# Shaping a nanobody against a TipAS antibiotic-recognition domain

The nanobody in this tutorial covers a mostly helical surface, with adjoining loops, on a TipAS antibiotic-recognition domain-containing protein from Lachnospiraceae. That surface mixes aromatic, aliphatic, polar and charged side chains.

Target sequence: MKNGKKHYIKTVSSEEMQKGYAKVVEWYGGKEQFLSVANNPISKEAAESYNQQFDNLLYKLAAKKVCSPDSSEVRELVSEYGFLMKQLSQIKKEHGLMVAQAQYYRNEKIKPMIDEKYGNGTAEFFAQAFEAFYKDK

Starting nanobody: QVQLVESGGGLVRPGGSLRLSCAASGSISRFEGMGWYRQAPGKQRELVARITIFFTTFYADSVKGRFTISRDNAKNAVYLQMNSLKPEDTAVYYCNADELGNLDDEYWGQGTQVTVSS

A model of the two together, with the target as the first chain:
Amino acid sequence: MKNGKKHYIKTVSSEEMQKGYAKVVEWYGGKEQFLSVANNPISKEAAESYNQQFDNLLYKLAAKKVCSPDSSEVRELVSEYGFLMKQLSQIKKEHGLMVAQAQYYRNEKIKPMIDEKYGNGTAEFFAQAFEAFYKDK
Amino acid sequence: QVQLVESGGGLVRPGGSLRLSCAASGSISRFEGMGWYRQAPGKQRELVARITIFFTTFYADSVKGRFTISRDNAKNAVYLQMNSLKPEDTAVYYCNADELGNLDDEYWGQGTQVTVSS
Repeated sequence: MKNGKKHYIKTVSSEEMQKGYAKVVEWYGGKEQFLSVANNPISKEAAESYNQQFDNLLYKLAAKKVCSPDSSEVRELVSEYGFLMKQLSQIKKEHGLMVAQAQYYRNEKIKPMIDEKYGNGTAEFFAQAFEAFYKDK
Repeated sequence: QVQLVESGGGLVRPGGSLRLSCAASGSISRFEGMGWYRQAPGKQRELVARITIFFTTFYADSVKGRFTISRDNAKNAVYLQMNSLKPEDTAVYYCNADELGNLDDEYWGQGTQVTVSS
């Protein structure tokens, strides 16, 4: 339900808090790893360099949307993206974050923004490509 | 309870700068996306800038090159550095965030006024 809930103040149940925290912990491989990354981020200059590389890779990936999301060219670009995400995020495994990004690209609030930036139909293609690559990993 | 609280708005001359801050009250990082919208009198609310938990940024064309969004995940905070301000930037600026794991749930701040005037 895209436009269902707007919150200025929200009471959150203990169960809701645990679900959100557990998902973040899983992405980073543990609570200690998450806190370590949050307290020791890479430099601003390094982050900007990685973000430019991500943007370039996403434009290259968007240019391949006429191909199967599981084609070898698409898989190579997704693999490069995953490697950079692992390095930027300083995580042990990128699988959880990359699958989370696939769901992110399908969100109705986010999908139009991605399509405007990278081209029509691109958000869904990104989601399919990330899922295809990480499905069995 | 979770609440988004904005600060840093005010009155500034054309060409000036302001830095908006928004922090979530609460004990843990819970937002996938955070950002800023604005609404001028008589206009629809529009996206200004947004940053994901993965630090990917988006900007409205009208602010590209002048505004910079940044984020502190440990503090559940988002910032908007606004440079080279124009009278057209005059609006109420609202902090917005999407809940981690449920992007259909979004949070809004109360808004902070930015006025750019001689």

All structures, and all verdicts on whether binding rises, falls or holds, are computed rather than measured. Residues are numbered sequentially along each chain, not by an antibody scheme. Each round makes substitutions in the binding loops (CDRs) of the baseline, the best design so far.

## Round 1: aspartate in place of Thr52 and Glu106, phenylalanine in place of Tyr107

In what direction, if any, would these substitutions move binding?

Result: Upward, by prediction, and all three enter the baseline.

In CDR2, position 52 still rests against target Tyr104. In CDR3, the shorter acid at 106 switches its salt bridge from target Lys109 to Lys2, while Phe107 keeps a ring against target Lys10. No single substitution can take the credit.

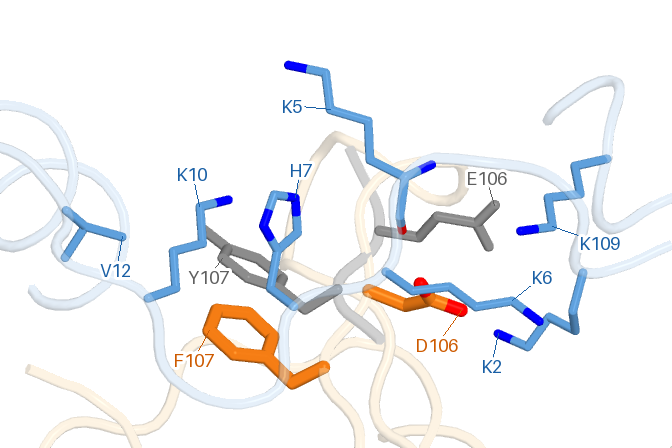
Aspartate in place of Glu106 and phenylalanine in place of Tyr107 near target Lys2, Lys10 and Lys109, with old side chains gray, new ones orange and target residues blue. Here and below, any dashes link polar atoms that lie close in one sampled model; a bond that most other predictions lack is treated as absent in the text.

## Round 2: tyrosine in place of Arg50, glutamine in place of Phe55, glutamate in place of Asp106

Does this combination favour or disfavour binding?

Result: It strongly disfavours predicted binding, so the baseline stays.

In the baseline's CDR2, Arg50 touches target Met113, and Phe55 nestles among target Phe54, Met85 and Leu88. CDR3's Asp106 pairs with target Lys2. The variant cannot be placed reliably, so blaming polar glutamine in a greasy patch is only a plausible guess.

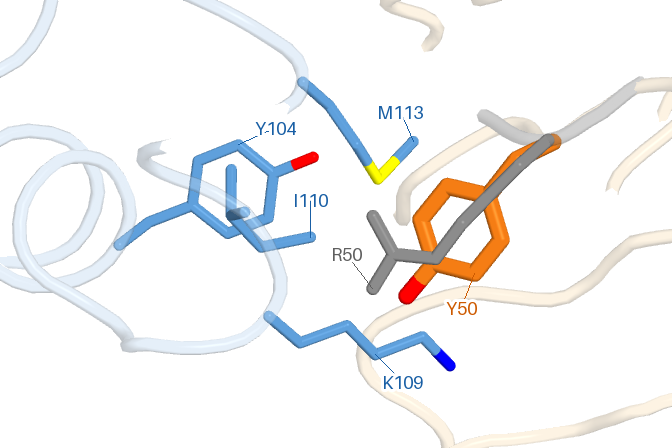
Tyrosine in place of Arg50, with target Tyr104, Lys109 and Met113.

## Round 3: isoleucine in place of Thr57, valine in place of Phe58

Does this CDR2 pair hurt or help binding?

Result: It hurts badly in the model and is dropped.

Thr57's backbone hydrogen-bonds to target Lys117, and Phe58 lies across target Met113, Ile114 and Lys117. Valine may be too small to cover that patch, but the variant yields no dependable structure to check.

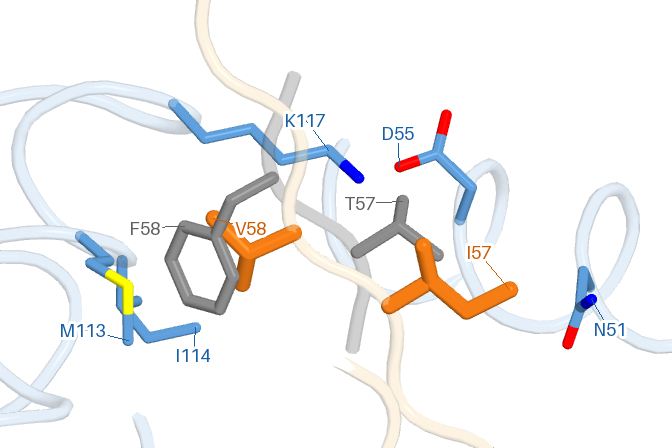
Isoleucine in place of Thr57 and valine in place of Phe58, with target Met113, Ile114 and Lys117.

## Round 4: tryptophan in place of Asp98 and Asp106, valine in place of Leu100

Which way, if any, would these CDR3 substitutions move binding?

Result: Sharply downward, as computed, leaving the baseline unchanged.

Both aspartates form salt bridges with target Lys2, while Leu100 meets target Gly20 and Lys23. Bulky, neutral rings cannot replace those charge pairs, which may be why no convincing complex emerges.

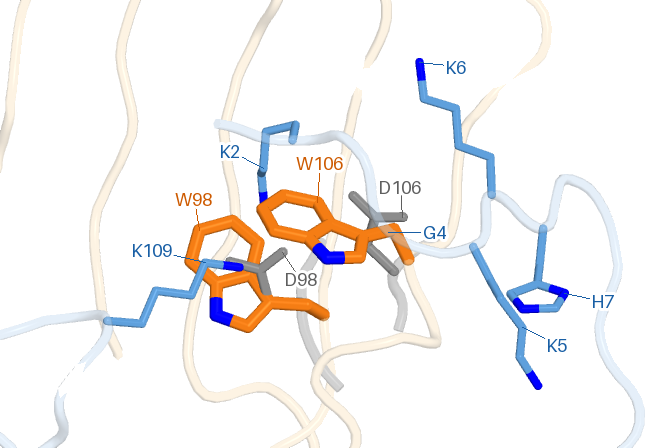
Tryptophan in place of Asp98 and Asp106, laid onto the earlier pose near target Lys2 and Lys109.

## Round 5: tyrosine in place of Asp105

Does this CDR3 substitution favour or disfavour binding?

Result: It is predicted to do neither, and Asp105 stays.

Aspartate hydrogen-bonds to target His7 and forms a salt bridge with target Lys10. Tyrosine leans on that lysine instead, and binder Trp108 loses its contacts with target Lys6 and His7. The new packing may offset the losses.

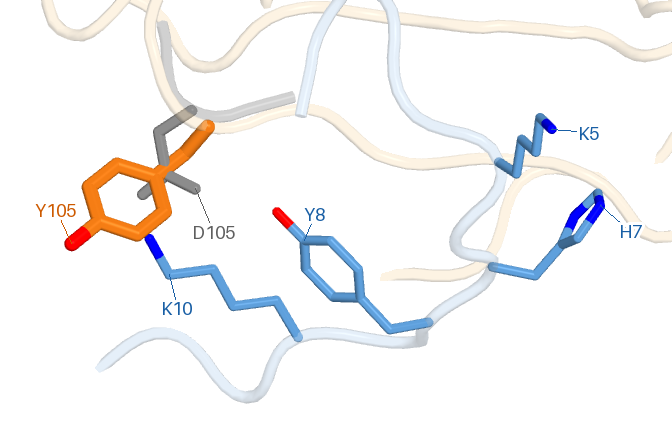
Tyrosine in place of Asp105, with target His7 and Lys10.

## Round 6: leucine in place of Ile53

Does this CDR2 substitution hurt or help?

Result: It helps predicted binding and joins the baseline.

Isoleucine sits against target Trp27, whereas leucine only grazes target Tyr28. However, the binder shifts, and its Phe55 gains contacts with target Ile42, Ala47 and Asn51. Moving the side chain's branch point may help by letting the loop settle differently.

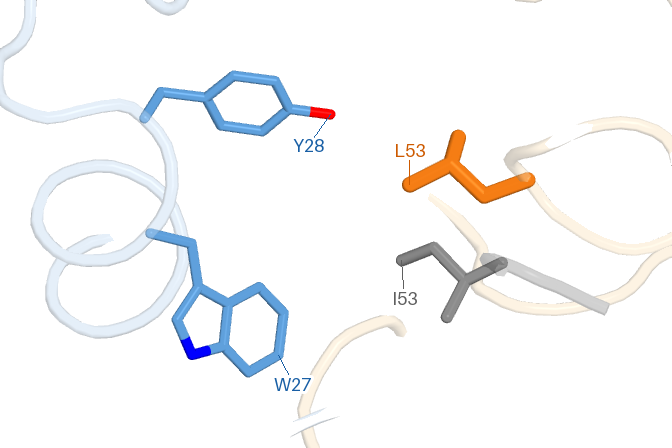
Leucine in place of Ile53, with target Trp27 and Tyr28.

## Round 7: serine in place of Ile28, glutamine in place of Phe58, tyrosine in place of Glu99

In what direction, if any, would this trio move binding?

Result: Far downward in the model, so none is kept.

CDR1's Ile28 contacts target Met17, CDR2's Phe58 covers the patch around target Met113, and CDR3's Glu99 skims target Val12 and Glu16. Turning two hydrophobic contacts polar could explain the drop, although the variant's placement is uncertain.

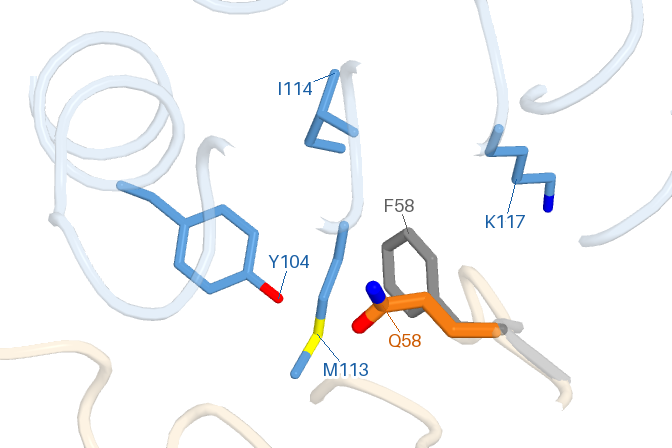
Glutamine in place of Phe58, laid onto the earlier pose near target Met113, Ile114 and Lys117.

## Round 8: threonine in place of Asp52

Does restoring this CDR2 residue favour or disfavour binding?

Result: It disfavours computed binding, and Asp52 stays.

Threonine keeps the contact with target Tyr104 and even adds a hydrogen bond to it. Yet the pose shifts, separating binder Arg50 from target Met113 and binder Phe54 from target Met85. Such losses may outweigh the local gain.

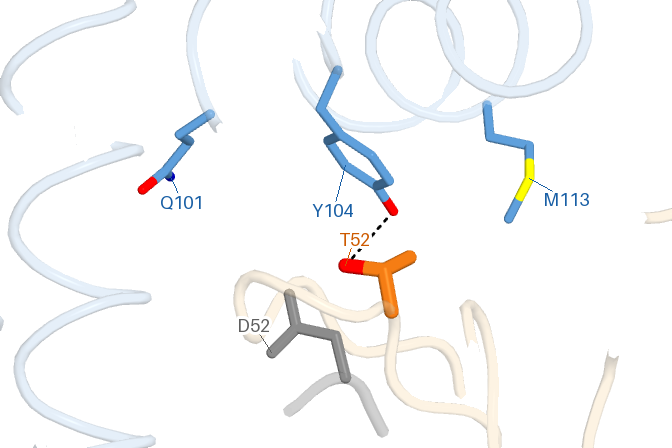
Threonine in place of Asp52, with target Gln101, Tyr104 and Met113.

## Round 9: threonine in place of Asp52, glutamate in place of Asp106

Does this pair hurt or help?

Result: It hurts predicted binding severely and is discarded.

Thr52 still meets target Tyr104 in a shifted pose. CDR3's Asp106 pairs with target Lys109 in the current baseline, but glutamate merely brushes target Lys5. The drop exceeds that for threonine alone, suggesting that the acid's length matters at 106.

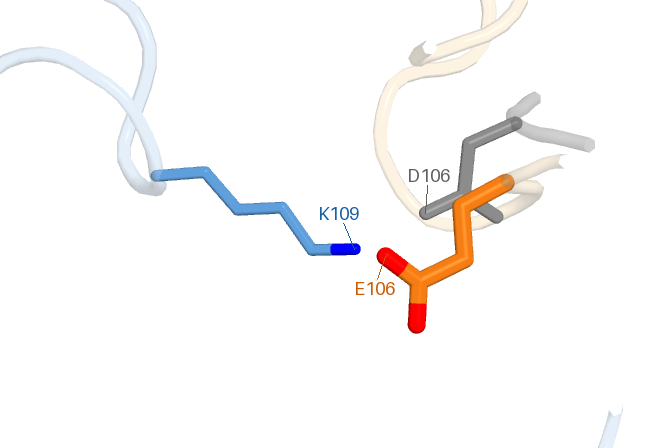
Glutamate in place of Asp106, with target Lys109.

## Round 10: glutamate in place of Asp52

Which way, if any, would this CDR2 substitution move binding?

Result: Neither way; predicted binding stays about level, and Asp52 remains.

Glutamate preserves the packing against target Tyr104 and adds a hydrogen bond to it. In this baseline, either acid seems to fit.

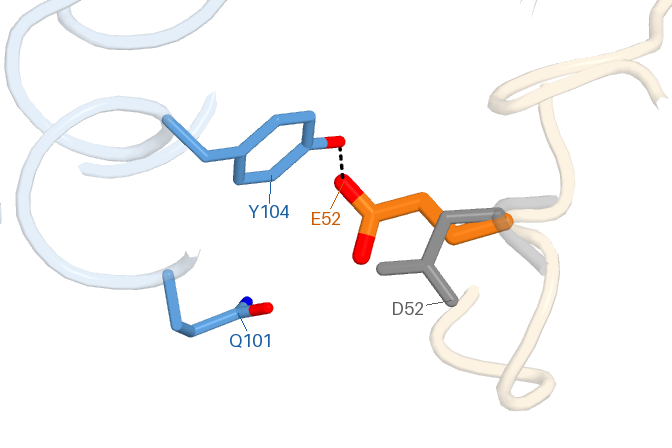
Glutamate in place of Asp52, with target Gln101 and Tyr104.

## Round 11: asparagine in place of Asp104, glutamate in place of Phe107

Does this CDR3 pair favour or disfavour binding?

Result: It disfavours modelled binding, so the baseline holds.

The binder adopts a different pose. Position 104 trades a faint contact with target Asn107 for one with target Lys109. Phe107 presses against target Lys10 and Val12, whereas glutamate scarcely reaches target Tyr8 and Ile9. Losing the ring is a likely but unproven cause.

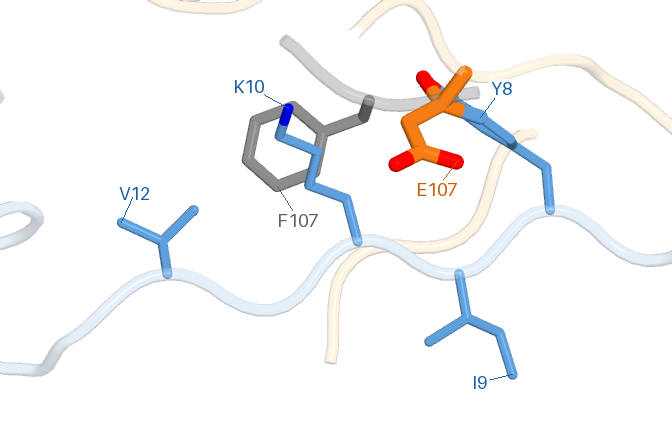
Glutamate in place of Phe107, with target Tyr8, Ile9, Lys10 and Val12.

## Round 12: glycine in place of Arg30, serine in place of Asp52, lysine in place of Glu99

Do these substitutions hurt or help?

Result: They hurt greatly, by prediction, and are set aside.

As the pose shifts, position 30 in CDR1 lets go of target Phe34 and Ala38, and position 52 in CDR2 leaves target Tyr104. CDR3's Lys99 hardly meets target Glu16 despite their opposite charges. The smaller side chains may sacrifice too much packing.

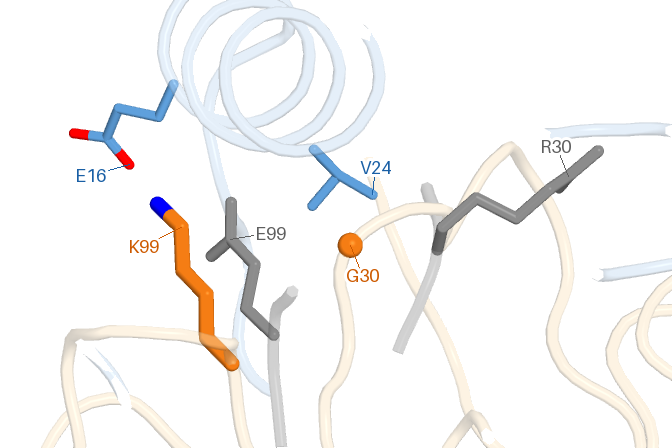
Glycine in place of Arg30 and lysine in place of Glu99 near target Glu16 and Val24, with the old binder laid onto the new pose.

## Round 13: isoleucine in place of Phe54, proline in place of Leu103

In what direction, if any, would this pair move binding?

Result: Strongly upward, as computed, and both enter the baseline.

In CDR2, binder Phe54 contacts target Met85, Leu88 and Leu97. With the pose shifted, isoleucine fits among target Tyr81, Met85, Leu97, Met98, Gln101 and Phe130, and its backbone hydrogen-bonds to that tyrosine. A compact, branched side chain may suit this largely hydrophobic pocket better.

In CDR3, proline keeps leucine's contacts with target Tyr104, Asn107 and Lys109, but loses target Ile110. The two substitutions' contributions are not separated here.

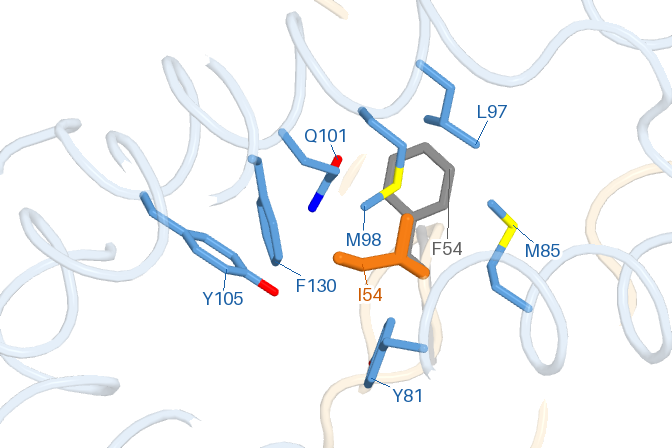
Isoleucine in place of binder Phe54 among target Tyr81, Met85, Leu97 and Phe130, with the old binder laid onto the new pose.

## Round 14: glycine in place of Pro103

Does this CDR3 substitution favour or disfavour binding?

Result: It does neither in the model, and Pro103 stays.

Glycine holds none of proline's contacts steadily, although binder Arg50 gains a hydrogen bond to target Tyr104. Proline's ring therefore looks dispensable, which points indirectly to Ile54 behind the previous gain.

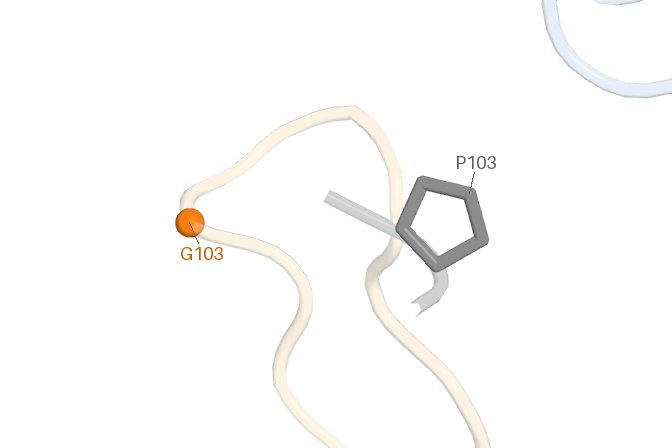
Glycine in place of Pro103, with the old binder laid onto the new pose and no target residue near enough to draw.

## Round 15: glutamate in place of Asp52, isoleucine in place of Thr56

Does this CDR2 pair hurt or help?

Result: It hurts predicted binding heavily, and the baseline stands.

Asp52 now hydrogen-bonds to target Gln101 and Tyr105, and Thr56 to target Tyr81 and Tyr105. In the shifted variant those bonds vanish: glutamate rests on target Tyr104, and isoleucine on target Phe54 and Met85. Losing threonine's hydroxyl is a reasonable suspect, though glutamate, tolerated earlier, may no longer fit.

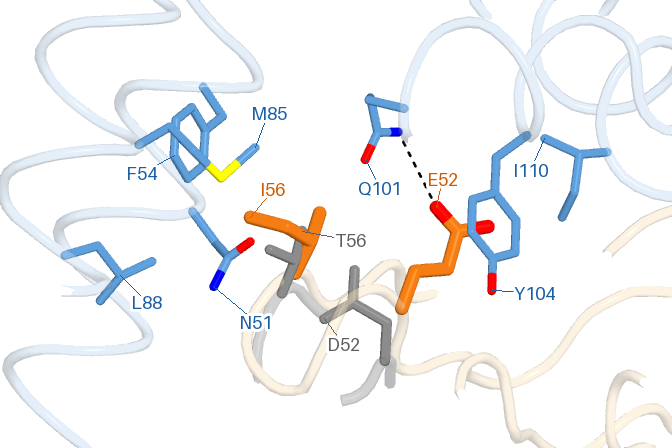
Glutamate in place of Asp52 and isoleucine in place of Thr56 near target Phe54, Met85 and Tyr104, with the old binder laid onto the new pose.

## What this target wants

The best design comes from round 13 and is predicted to bind far better than the start. It carries Asp52, Leu53, Ile54, Pro103, Asp106 and Phe107.

Final nanobody: QVQLVESGGGLVRPGGSLRLSCAASGSISRFEGMGWYRQAPGKQRELVARIDLIFTTFYADSVKGRFTISRDNAKNAVYLQMNSLKPEDTAVYYCNADELGNPDDDFWGQGTQVTVSS

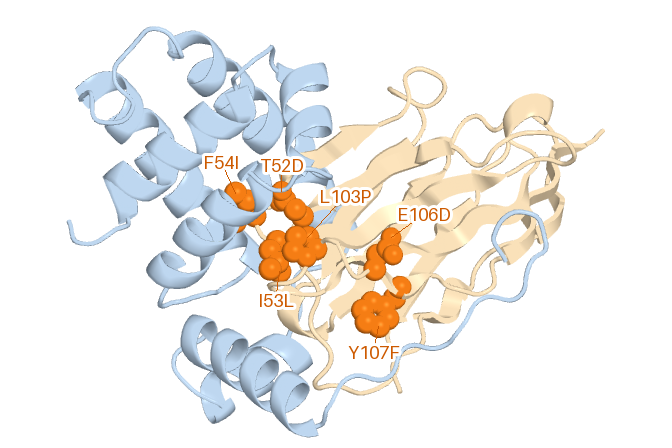
The whole final complex, with the target pale blue, the binder pale orange and side chains that differ from the start as orange spheres.

The predictions favour a hydrophobic core in CDR2: leucine at 53, isoleucine at 54 in the pocket by target Met85, and phenylalanines retained at 55 and 58. Beside these, they favour short polar side chains, Asp52 and Thr56, which both hydrogen-bond to target Tyr105.

In CDR3, they favour aspartates at 98 and 106 facing target lysines, and a ring at 107 against target Lys10 and Val12. Binder positions 103 and 105 appear more forgiving.

The predictions argue against threonine at 52, especially together with glutamate at 106. More tentatively, since these substitutions come in groups, they discourage making hydrophobic contacts polar, shrinking Arg30 or Phe58, removing the hydroxyl at 56, or putting bulky rings at 98 and 106.